The starting design is a nanobody (VHH) paired with a bacterial class I SAM-dependent methyltransferase, and the prediction cannot place it on that target with any confidence. All structures and outcomes here are computed, and none has been measured.

Target sequence: MEAGIPSAWVTRWAHLVTPGAPVLDVAAGGGRHARWFAARGHAVLAVDRDADALESMSACEGIETLAADIEGAPWPVSADRRFAAVVVTHYLHRPLFAHLIDSVAPGGILIYETFAVGNGTIGKPSNPAFLLEPGELLEAVRGRLRVIAYEDGFVQTPRAAYVQRICAVHEVEAAMDRLTIGNTPPGPPRYDLAG

Starting nanobody: QVQLQESGGGLVQAGGSLRLSCAKSGRTSIILASGWFRQAPGKEREFVAAILSIGGRTNYADSVKGRFTILRDKGMNTAYLQMNSLEPEDTAVYYCAADALLRGSKDPTIFWGQGTQVTVSS

Predicted complex (target, then binder):
């Protein structure tokens, strides 16, 4: 199920991603998001430690795979690679937050969704190390990315879970200045919440 | 590596309308902002309009506010300039520009198209 069906949170915010621009799918597994973005014309880098899961995508046009232990080894993605979208679902390793945020290019977005405190009352994961604390994703992006959307609560579908999820943007005020020669103030940002 | 191609220029009578298009092609890059500039004979190139790739924020030269609209096509990575209520003073070569971050670069670079002629007759 999960390998073929992207998260509704991810697809909701995909309209903010520049067409054709590169996407990073972290802990990609069987590639439900990598495949979805690649089918829509994006170049995707799919990172996971499970080489067999990544190999299932070997025939997919537009997907580059990278098998790596992102928890026990140095961050494997070159520092000069930045992405219009960084996508993380059903995965939490707090030491990676800085790397994930650094990977968001100017004008790009972070889309993150995973289990939150409360989930242990209804199923797995139940280990607190794998559960986001209230406000944690807000604090992780503070000072670095502008929050467009944030939810922390309970969802019934696709399965009952306590989840926290965020969409946050690396704002690009300087790009307007470079093109306008700076004399007229730009209008306010319009981040379309409906898609 | 990023190539920009304008289209939609031509001859139009004063009061008329034209829509210019700017298609981006080339290697994978992140477009941060798109814009239009123009250059009349004997004058320097001047800013016309710009739009951010995310958030959709726009900016316009005072001389075109209310008459010109810059738009992006979300599905085609194309920028447009809708020009209404055209005046003879709008006659110029129109250039599209993109502020883009190339794979492997630390800093964005502005790329320019070759230009398309717009002529407004009285």
């Amino acid at each position: 199920m999960e390998a073929g069906i992207p998260s509704a949170w991810v697809t909701r915010w995909a309209h903010l991603v520049t067409p054709g621009a590169p996407v990073l799918d972290v802990a990609a597994g069987g590639g439900r998001h990598a495949r979805w973005f690649a089918a829509r014309g994006h170049a995707v880098l799919a990172v996971d430690r499970d080489a067999d899961a990544l190999e299932s995508m070997s025939a997919c046009e537009g997907i580059e795979t990278l098998a790596a232990d992102i928890e026990g080894a140095p961050w494997p993605v070159s520092a000069d690679r930045r992405f219009a979208a960084v996508v993380v679902t059903h995965y939490l390793h707090r030491p990676l937050f800085a790397h994930l945020i650094d990977s968001v290019a100017p004008g790009g977005i972070l889309i993150y969704e995973t289990f939150a405190v409360g989930n242990g009352t209804i199923g797995k994961p139940s280990n607190p190390a794998f559960l986001l604390e209230p406000g944690e994703l807000l604090e992780a992006v503070r000072g670095r990315l502008r929050v467009i959307a944030y939810e922390d609560g309970f969802v019934q579908t696709p399965r009952a879970a306590y989840v926290q999820r965020i969409c946050a943007v690396h704002e690009v005020e300087a790009a307007m200045d470079r093109l306008t020669i700076g004399n007229t103030p730009p209008g306010p940002p319009r981040y379309d919440l409906a898609g | 590596q990023v190539q920009l191609q304008e289209s939609g220029g031509g001859l139009v009578q004063a009061g008329g309308s034209l829509r210019l298009s700017c298609a981006k092609s080339g290697r994978t890059s992140i477009i941060l902002a798109s814009g239009w500039f123009r250059q009349a004979p004997g004058k320097e190139r001047e800013f016309v309009a710009a739009i951010l790739s995310i958030g959709g924020r726009t900016n316009y030269a005072d001389s075109v506010k209310g008459r010109f609209t810059i738009l992006r096509d979300k599905g085609m990575n194309t920028a447009y300039l809708q020009m209404n209520s055209l005046e003879p003073e709008d006659t110029a070569v129109y250039y599209c520009a993109a502020d883009a971050l190339l794979r492997g670069s630390k800093d964005p670079t502005i790329f320019w198209g070759q230009g398309t002629q717009v002529t407004v007759s009285s």

Residues are numbered sequentially along each chain, not by an antibody scheme. Each round alters the nanobody and compares the result with the best design so far.

Problem. A50→P in CDR2 comes together with G104→K in CDR3. With no settled pose, neither old residue has a known partner. How does the pair fare?

Solution. It ranks lower and is dropped. The nanobody still has no reliable placement, so contacts cannot explain the result, and neither substitution can be singled out.

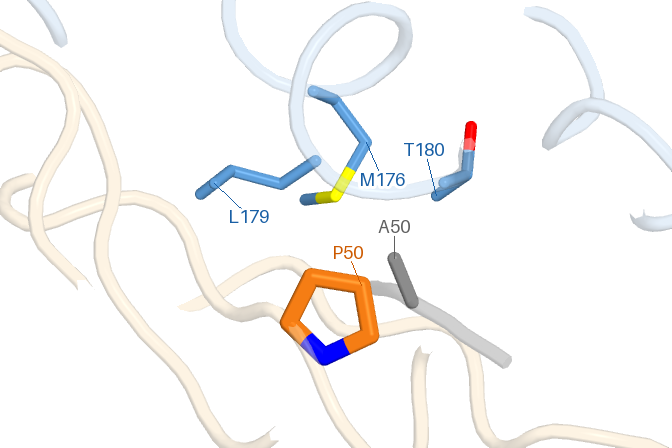
A50→P is shown with the target's M176, L179 and T180, with the old side chain in gray, the new one in orange and target residues in blue. Only one of the repeated predictions is pictured each time, with dashes for its possible hydrogen bonds; only those that persist from model to model count as bonds in the text.

Problem. The starting design receives A50→L in CDR2 and T109→S in CDR3, again with no dependable contacts for the old residues. What happens?

Solution. The pair is predicted to be advantageous, and both substitutions are carried forward. The nanobody now has a defined pose, with its L50 resting against M176 in a target helix, while its S109 makes no consistent contact. Leucine is a natural hydrophobic partner for methionine and is the likelier cause, but the two changes are not tested apart.

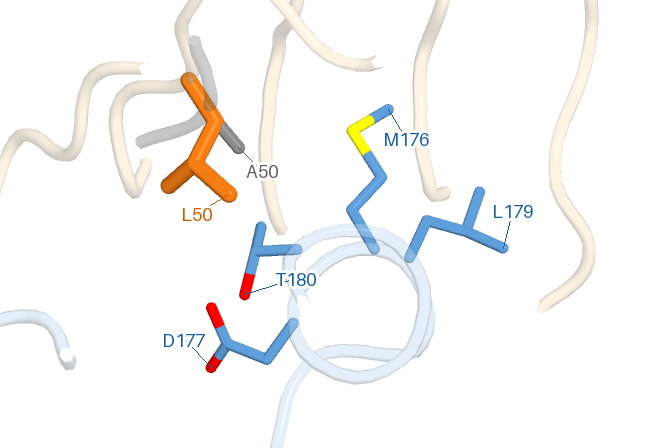
A50→L is shown with the target's M176, D177, L179 and T180.

Problem. R57 in CDR2 forms a salt bridge with the target's D177, lies against P186 and P188, and hydrogen-bonds to the backbone of G187. What does R57→L do?

Solution. It is expected to reduce affinity, so arginine stays. Leucine touches the target's P186 and G187, and the nanobody's I30 picks up the target's F83, but the salt bridge and hydrogen bond are gone. Nonpolar contact apparently cannot make up for them.

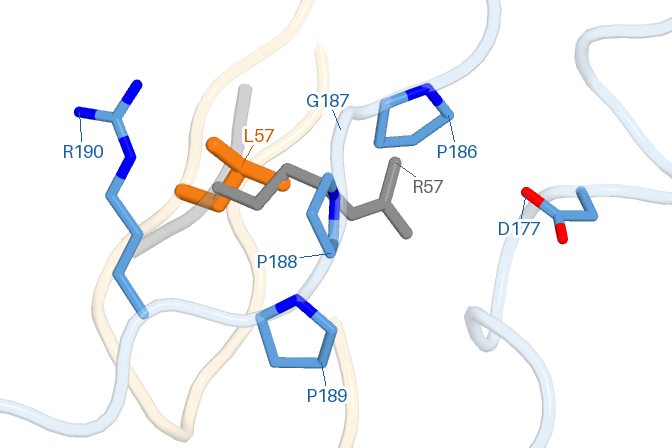
R57→L is shown with the target's D177 and the stretch from P186 to R190.

Problem. R103 in CDR3 leans against the target's R81, bringing like charges close together. How does R103→G compare?

Solution. It ranks lower and is not kept. Glycine removes the possible repulsion but has no lasting contact with the target. Arginines can stack despite their charge, and that contact may be worth more than it costs. Glycine may also loosen the loop.

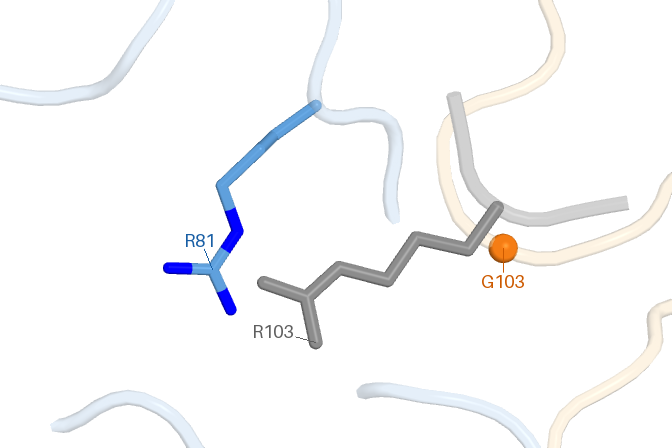
R103→G is shown with the target's R81.

Problem. K106 in CDR3 only grazes the target's R82. What is the effect of K106→Y?

Solution. The substitution is predicted to be damaging, and lysine remains. Tyrosine does settle against the target's R82, and the nanobody's I30 gains contact with the target's F83. These contacts look favorable and do not account for the outcome.

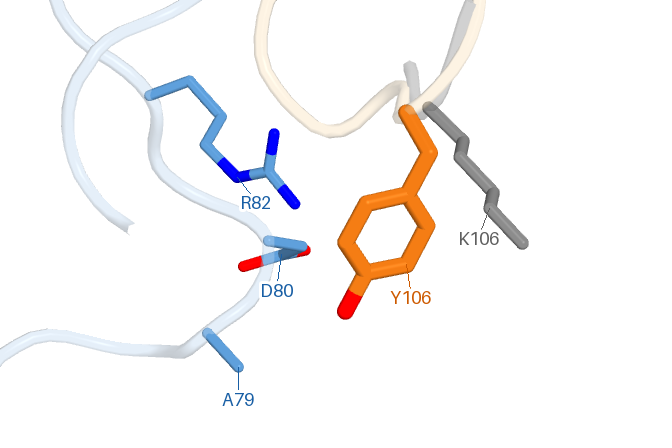
K106→Y is shown with the target's A79, D80 and R82.

Problem. T28→K in CDR1 is combined with G104→R in CDR3. T28 has no regular partner, and G104 just brushes the target's D80. Where does this design rank?

Solution. It ranks lower, and both substitutions are discarded. Neither new side chain holds on to the target, so the arginine gains no salt bridge with the target's D80. Both rounds that put a positive residue at position 104 lose ground, but each includes another substitution, which leaves the cause open.

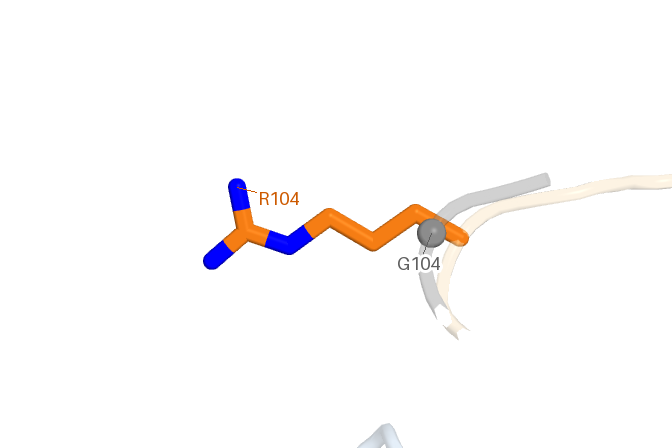
G104→R is shown with the old nanobody laid onto the new pose and no target residue near enough to draw.

Problem. R57→Y puts an aromatic ring in place of the CDR2 arginine that pairs with the target's D177 and contacts P186, G187 and P188. What follows?

Solution. The design ranks far lower and is rejected, and the nanobody can no longer be placed reliably. Like leucine, tyrosine lacks the charge to pair with an aspartate. Its broad, rigid ring may also fit poorly where the flexible arginine lies, which could explain the heavier loss.

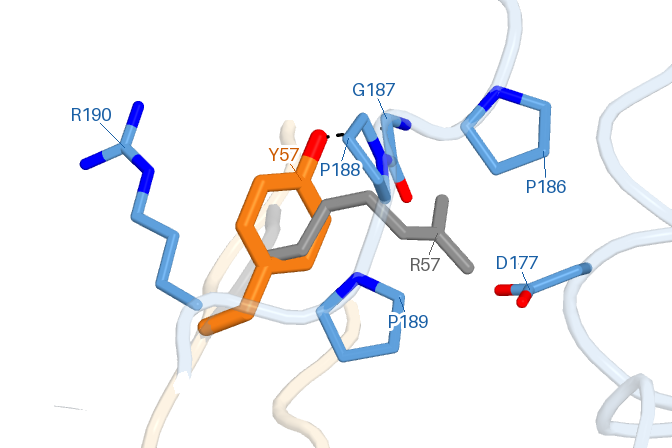
R57→Y is shown with the target's D177 and residues P186 through R190.

Problem. I30 in CDR1 sits against the target's P22 and A84. How does I30→L, which only moves a branch of the side chain, turn out?

Solution. It is expected to reduce affinity, and isoleucine is retained. Leucine contacts the target's A105 instead, while the nanobody's framework F37 gains the target's M176. Since the two side chains are similarly hydrophobic, shape probably matters at this patch.

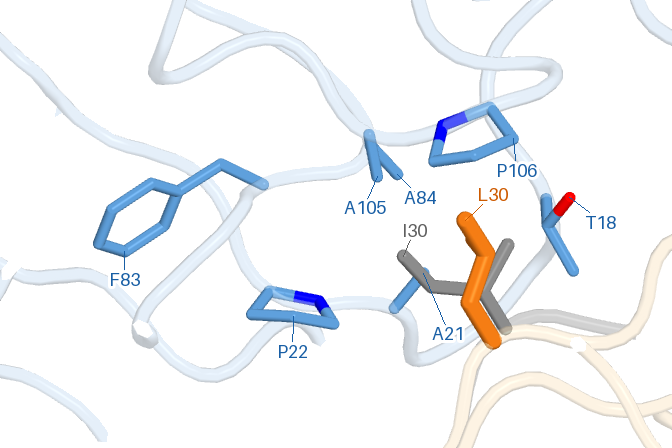
I30→L is shown with target residues including P22, F83, A84 and A105.

Problem. G35 in CDR1 makes only glancing contact with the target's M176. What comes of G35→T?

Solution. It is predicted to be damaging, so glycine stays. Threonine finds no stable partner, and the pose shifts. The nanobody's I31 and N77 reach the target's T18 and P19, respectively, but its F37 leaves the target's L179, and its D62 and D99 lose hydrogen bonds to the target's T184 and A175 backbone. A branched side chain here probably keeps the nanobody from seating properly on the helix.

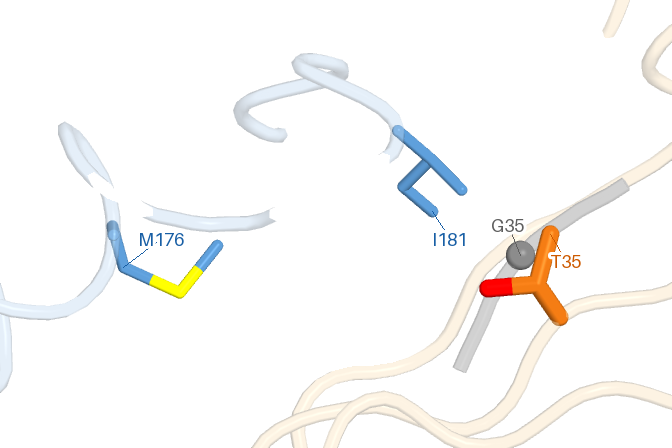
G35→T is shown with the target's M176 and I181.

Problem. A98 in CDR3 is also just within reach of the target's M176. Does A98→I change the ranking?

Solution. It is predicted to be tolerated, ranking about the same, and is not adopted. Isoleucine still only skims the target's M176, so the extra bulk seems to add little. Elsewhere, the nanobody's L32 and F37 gain the target's V172 and M176, and its N77 hydrogen-bonds to the target's P19 backbone, with no net benefit.

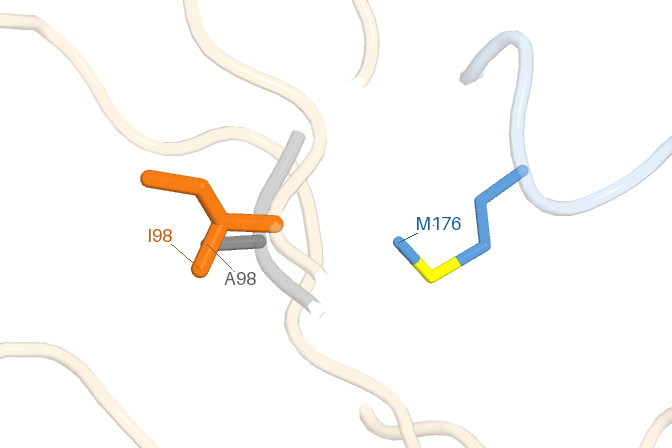
A98→I is shown with the target's M176.

Problem. G55 in CDR2 lightly touches the target's R190. What is the result of G55→W?

Solution. The substitution is predicted to be severely damaging and is dropped. No trustworthy pose remains. Tryptophan may be too large for the space, or the loop may need a backbone shape that glycine adopts more easily.

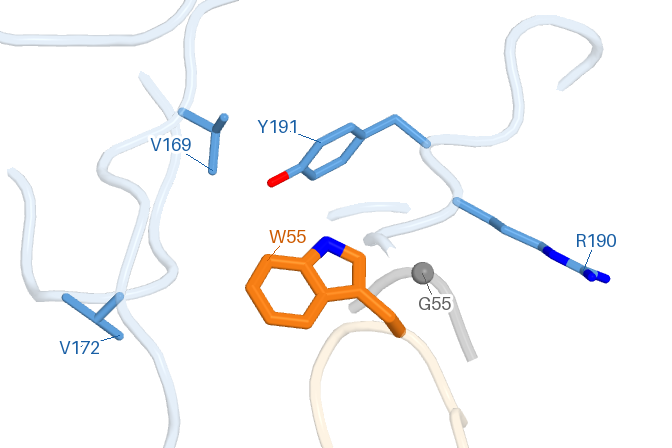
G55→W is shown with the target's V169, V172, R190 and Y191.

Problem. R57→F offers a ring with no hydroxyl at the CDR2 position where arginine meets the target's D177 and the P186 to P188 stretch. How does it do?

Solution. It ranks far lower, and arginine again stays. As with tyrosine, the pose becomes uncertain, so the hydroxyl is unlikely to be the trouble. Every replacement tried here gives up the positive charge, and the aromatic ones fare worst, which suggests that both charge and shape count.

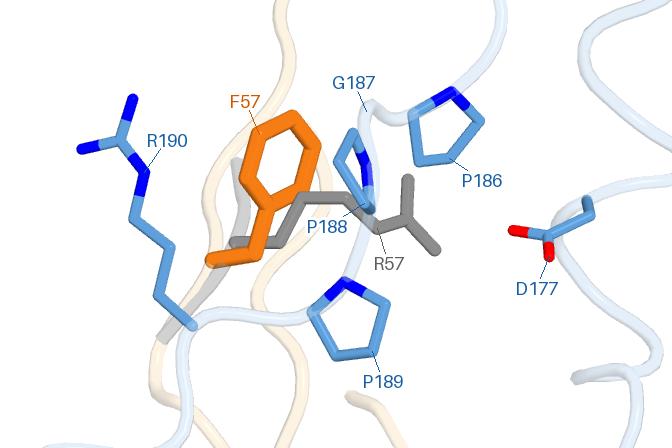
R57→F is shown with the target's D177, P186, G187, P188, P189 and R190.

Problem. G56 in CDR2 has no persistent contact with the target. What does G56→S bring?

Solution. It ranks higher and joins the best design so far. Serine makes only faint contact with the target's R190, too little to explain the gain by itself. It may steady the loop, since serine allows fewer backbone conformations than glycine.

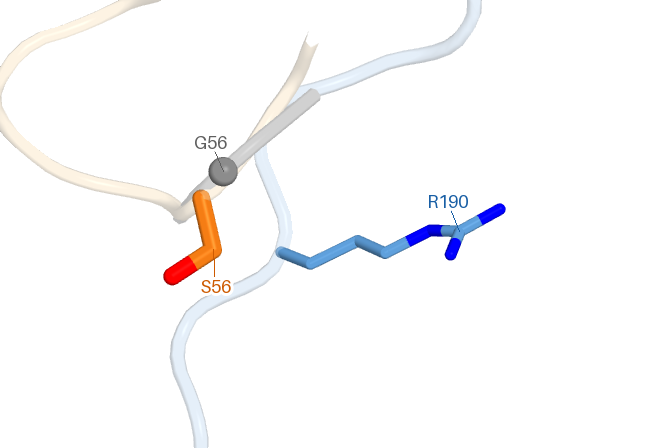
G56→S is shown with the target's R190.

Problem. I54 in CDR2 nestles against the target's L16, G107 and Y191. How does the polar substitution I54→N compare?

Solution. It is expected to enhance affinity and is carried forward. Asparagine hydrogen-bonds to the backbone of G107 in a target strand. The nanobody's S56 now lies against the target's P189 and Y191 and forms a backbone-to-backbone hydrogen bond with R190. In exchange, the nanobody's L52 leaves the target's P189, and its R57 loses both contact and hydrogen bond with the target's G187. The loop appears to settle into a position where the new backbone bonds outweigh these losses.

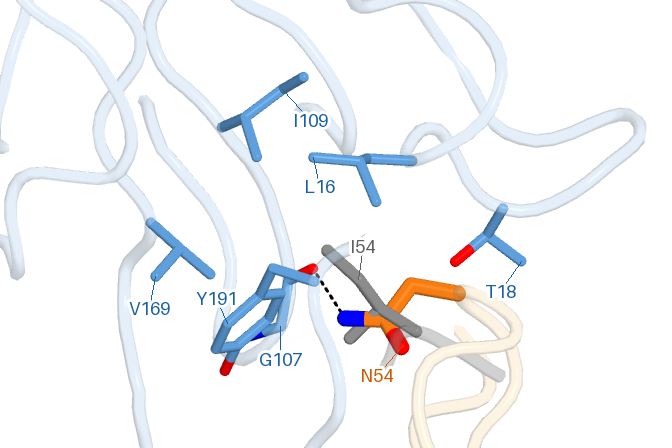
I54→N is shown with target residues including L16, G107 and Y191.

Problem. S53 in CDR2 rests on the target's T18. What happens with S53→M?

Solution. The substitution is predicted to be advantageous and is kept. Methionine maintains contact with the target's T18 and extends to P19, although the nanobody's S56 loses the target's P189. The longer, flexible side chain probably covers nonpolar surface on this loop that serine cannot reach.

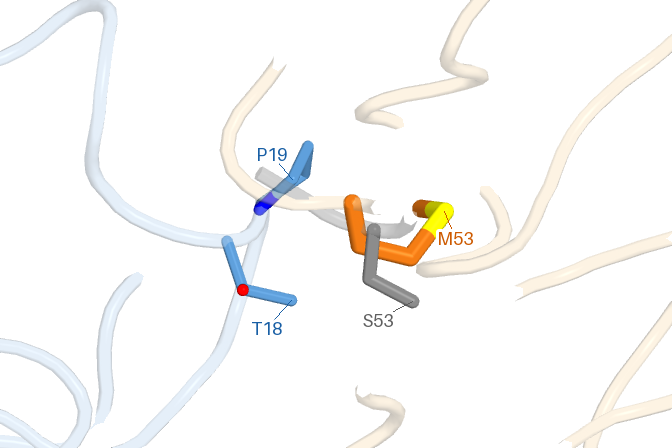
S53→M is shown with the target's T18 and P19.

The best design overall carries A50→L, S53→M, I54→N, G56→S and T109→S. It ranks far higher than the starting design, and its interface is predicted with confidence.

Final nanobody: QVQLQESGGGLVQAGGSLRLSCAKSGRTSIILASGWFRQAPGKEREFVALILMNGSRTNYADSVKGRFTILRDKGMNTAYLQMNSLEPEDTAVYYCAADALLRGSKDPSIFWGQGTQVTVSS

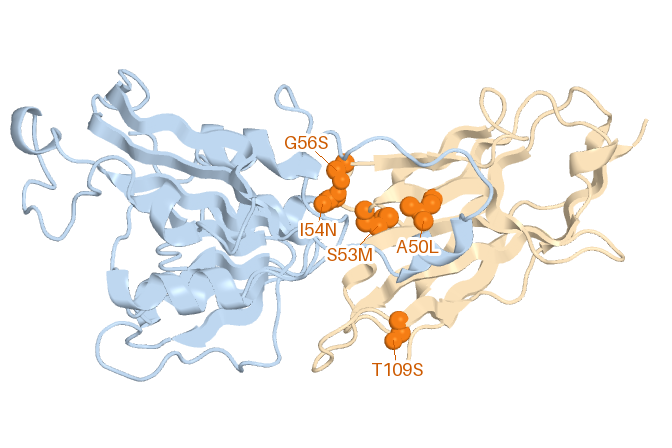
The whole final complex is shown with the target in pale blue, the nanobody in pale orange and the side chains that differ from the start as orange spheres.

For this target, the predictions favor hydrophobic cover for the helix running from A175 to T180, supplied by the nanobody's F37, F47, L50, I110 and W112. Polar groups flank it: the nanobody's D99 hydrogen-bonds to the helix backbone, and its D62 to the target's N183 and T184. Above all, they favor arginine at position 57, paired with the target's D177.

Elsewhere in CDR2, the predictions favor methionine at 53 for the target's T18 and P19, asparagine at 54 for the G107 backbone, and serine at 56 alongside R190 and Y191. Isoleucine suits position 30, where it ends up against the target's P22 and F83. Arginine is worth keeping at 103, where it lies on the target's R81 and, in the final model, forms a salt bridge with D80.

The predictions argue against uncharged replacements at nanobody position 57, especially aromatic ones, and against trading glycine for threonine at 35 or for tryptophan at 55. Tyrosine at 106 and isoleucine at 98 show that added contacts alone need not improve predicted affinity.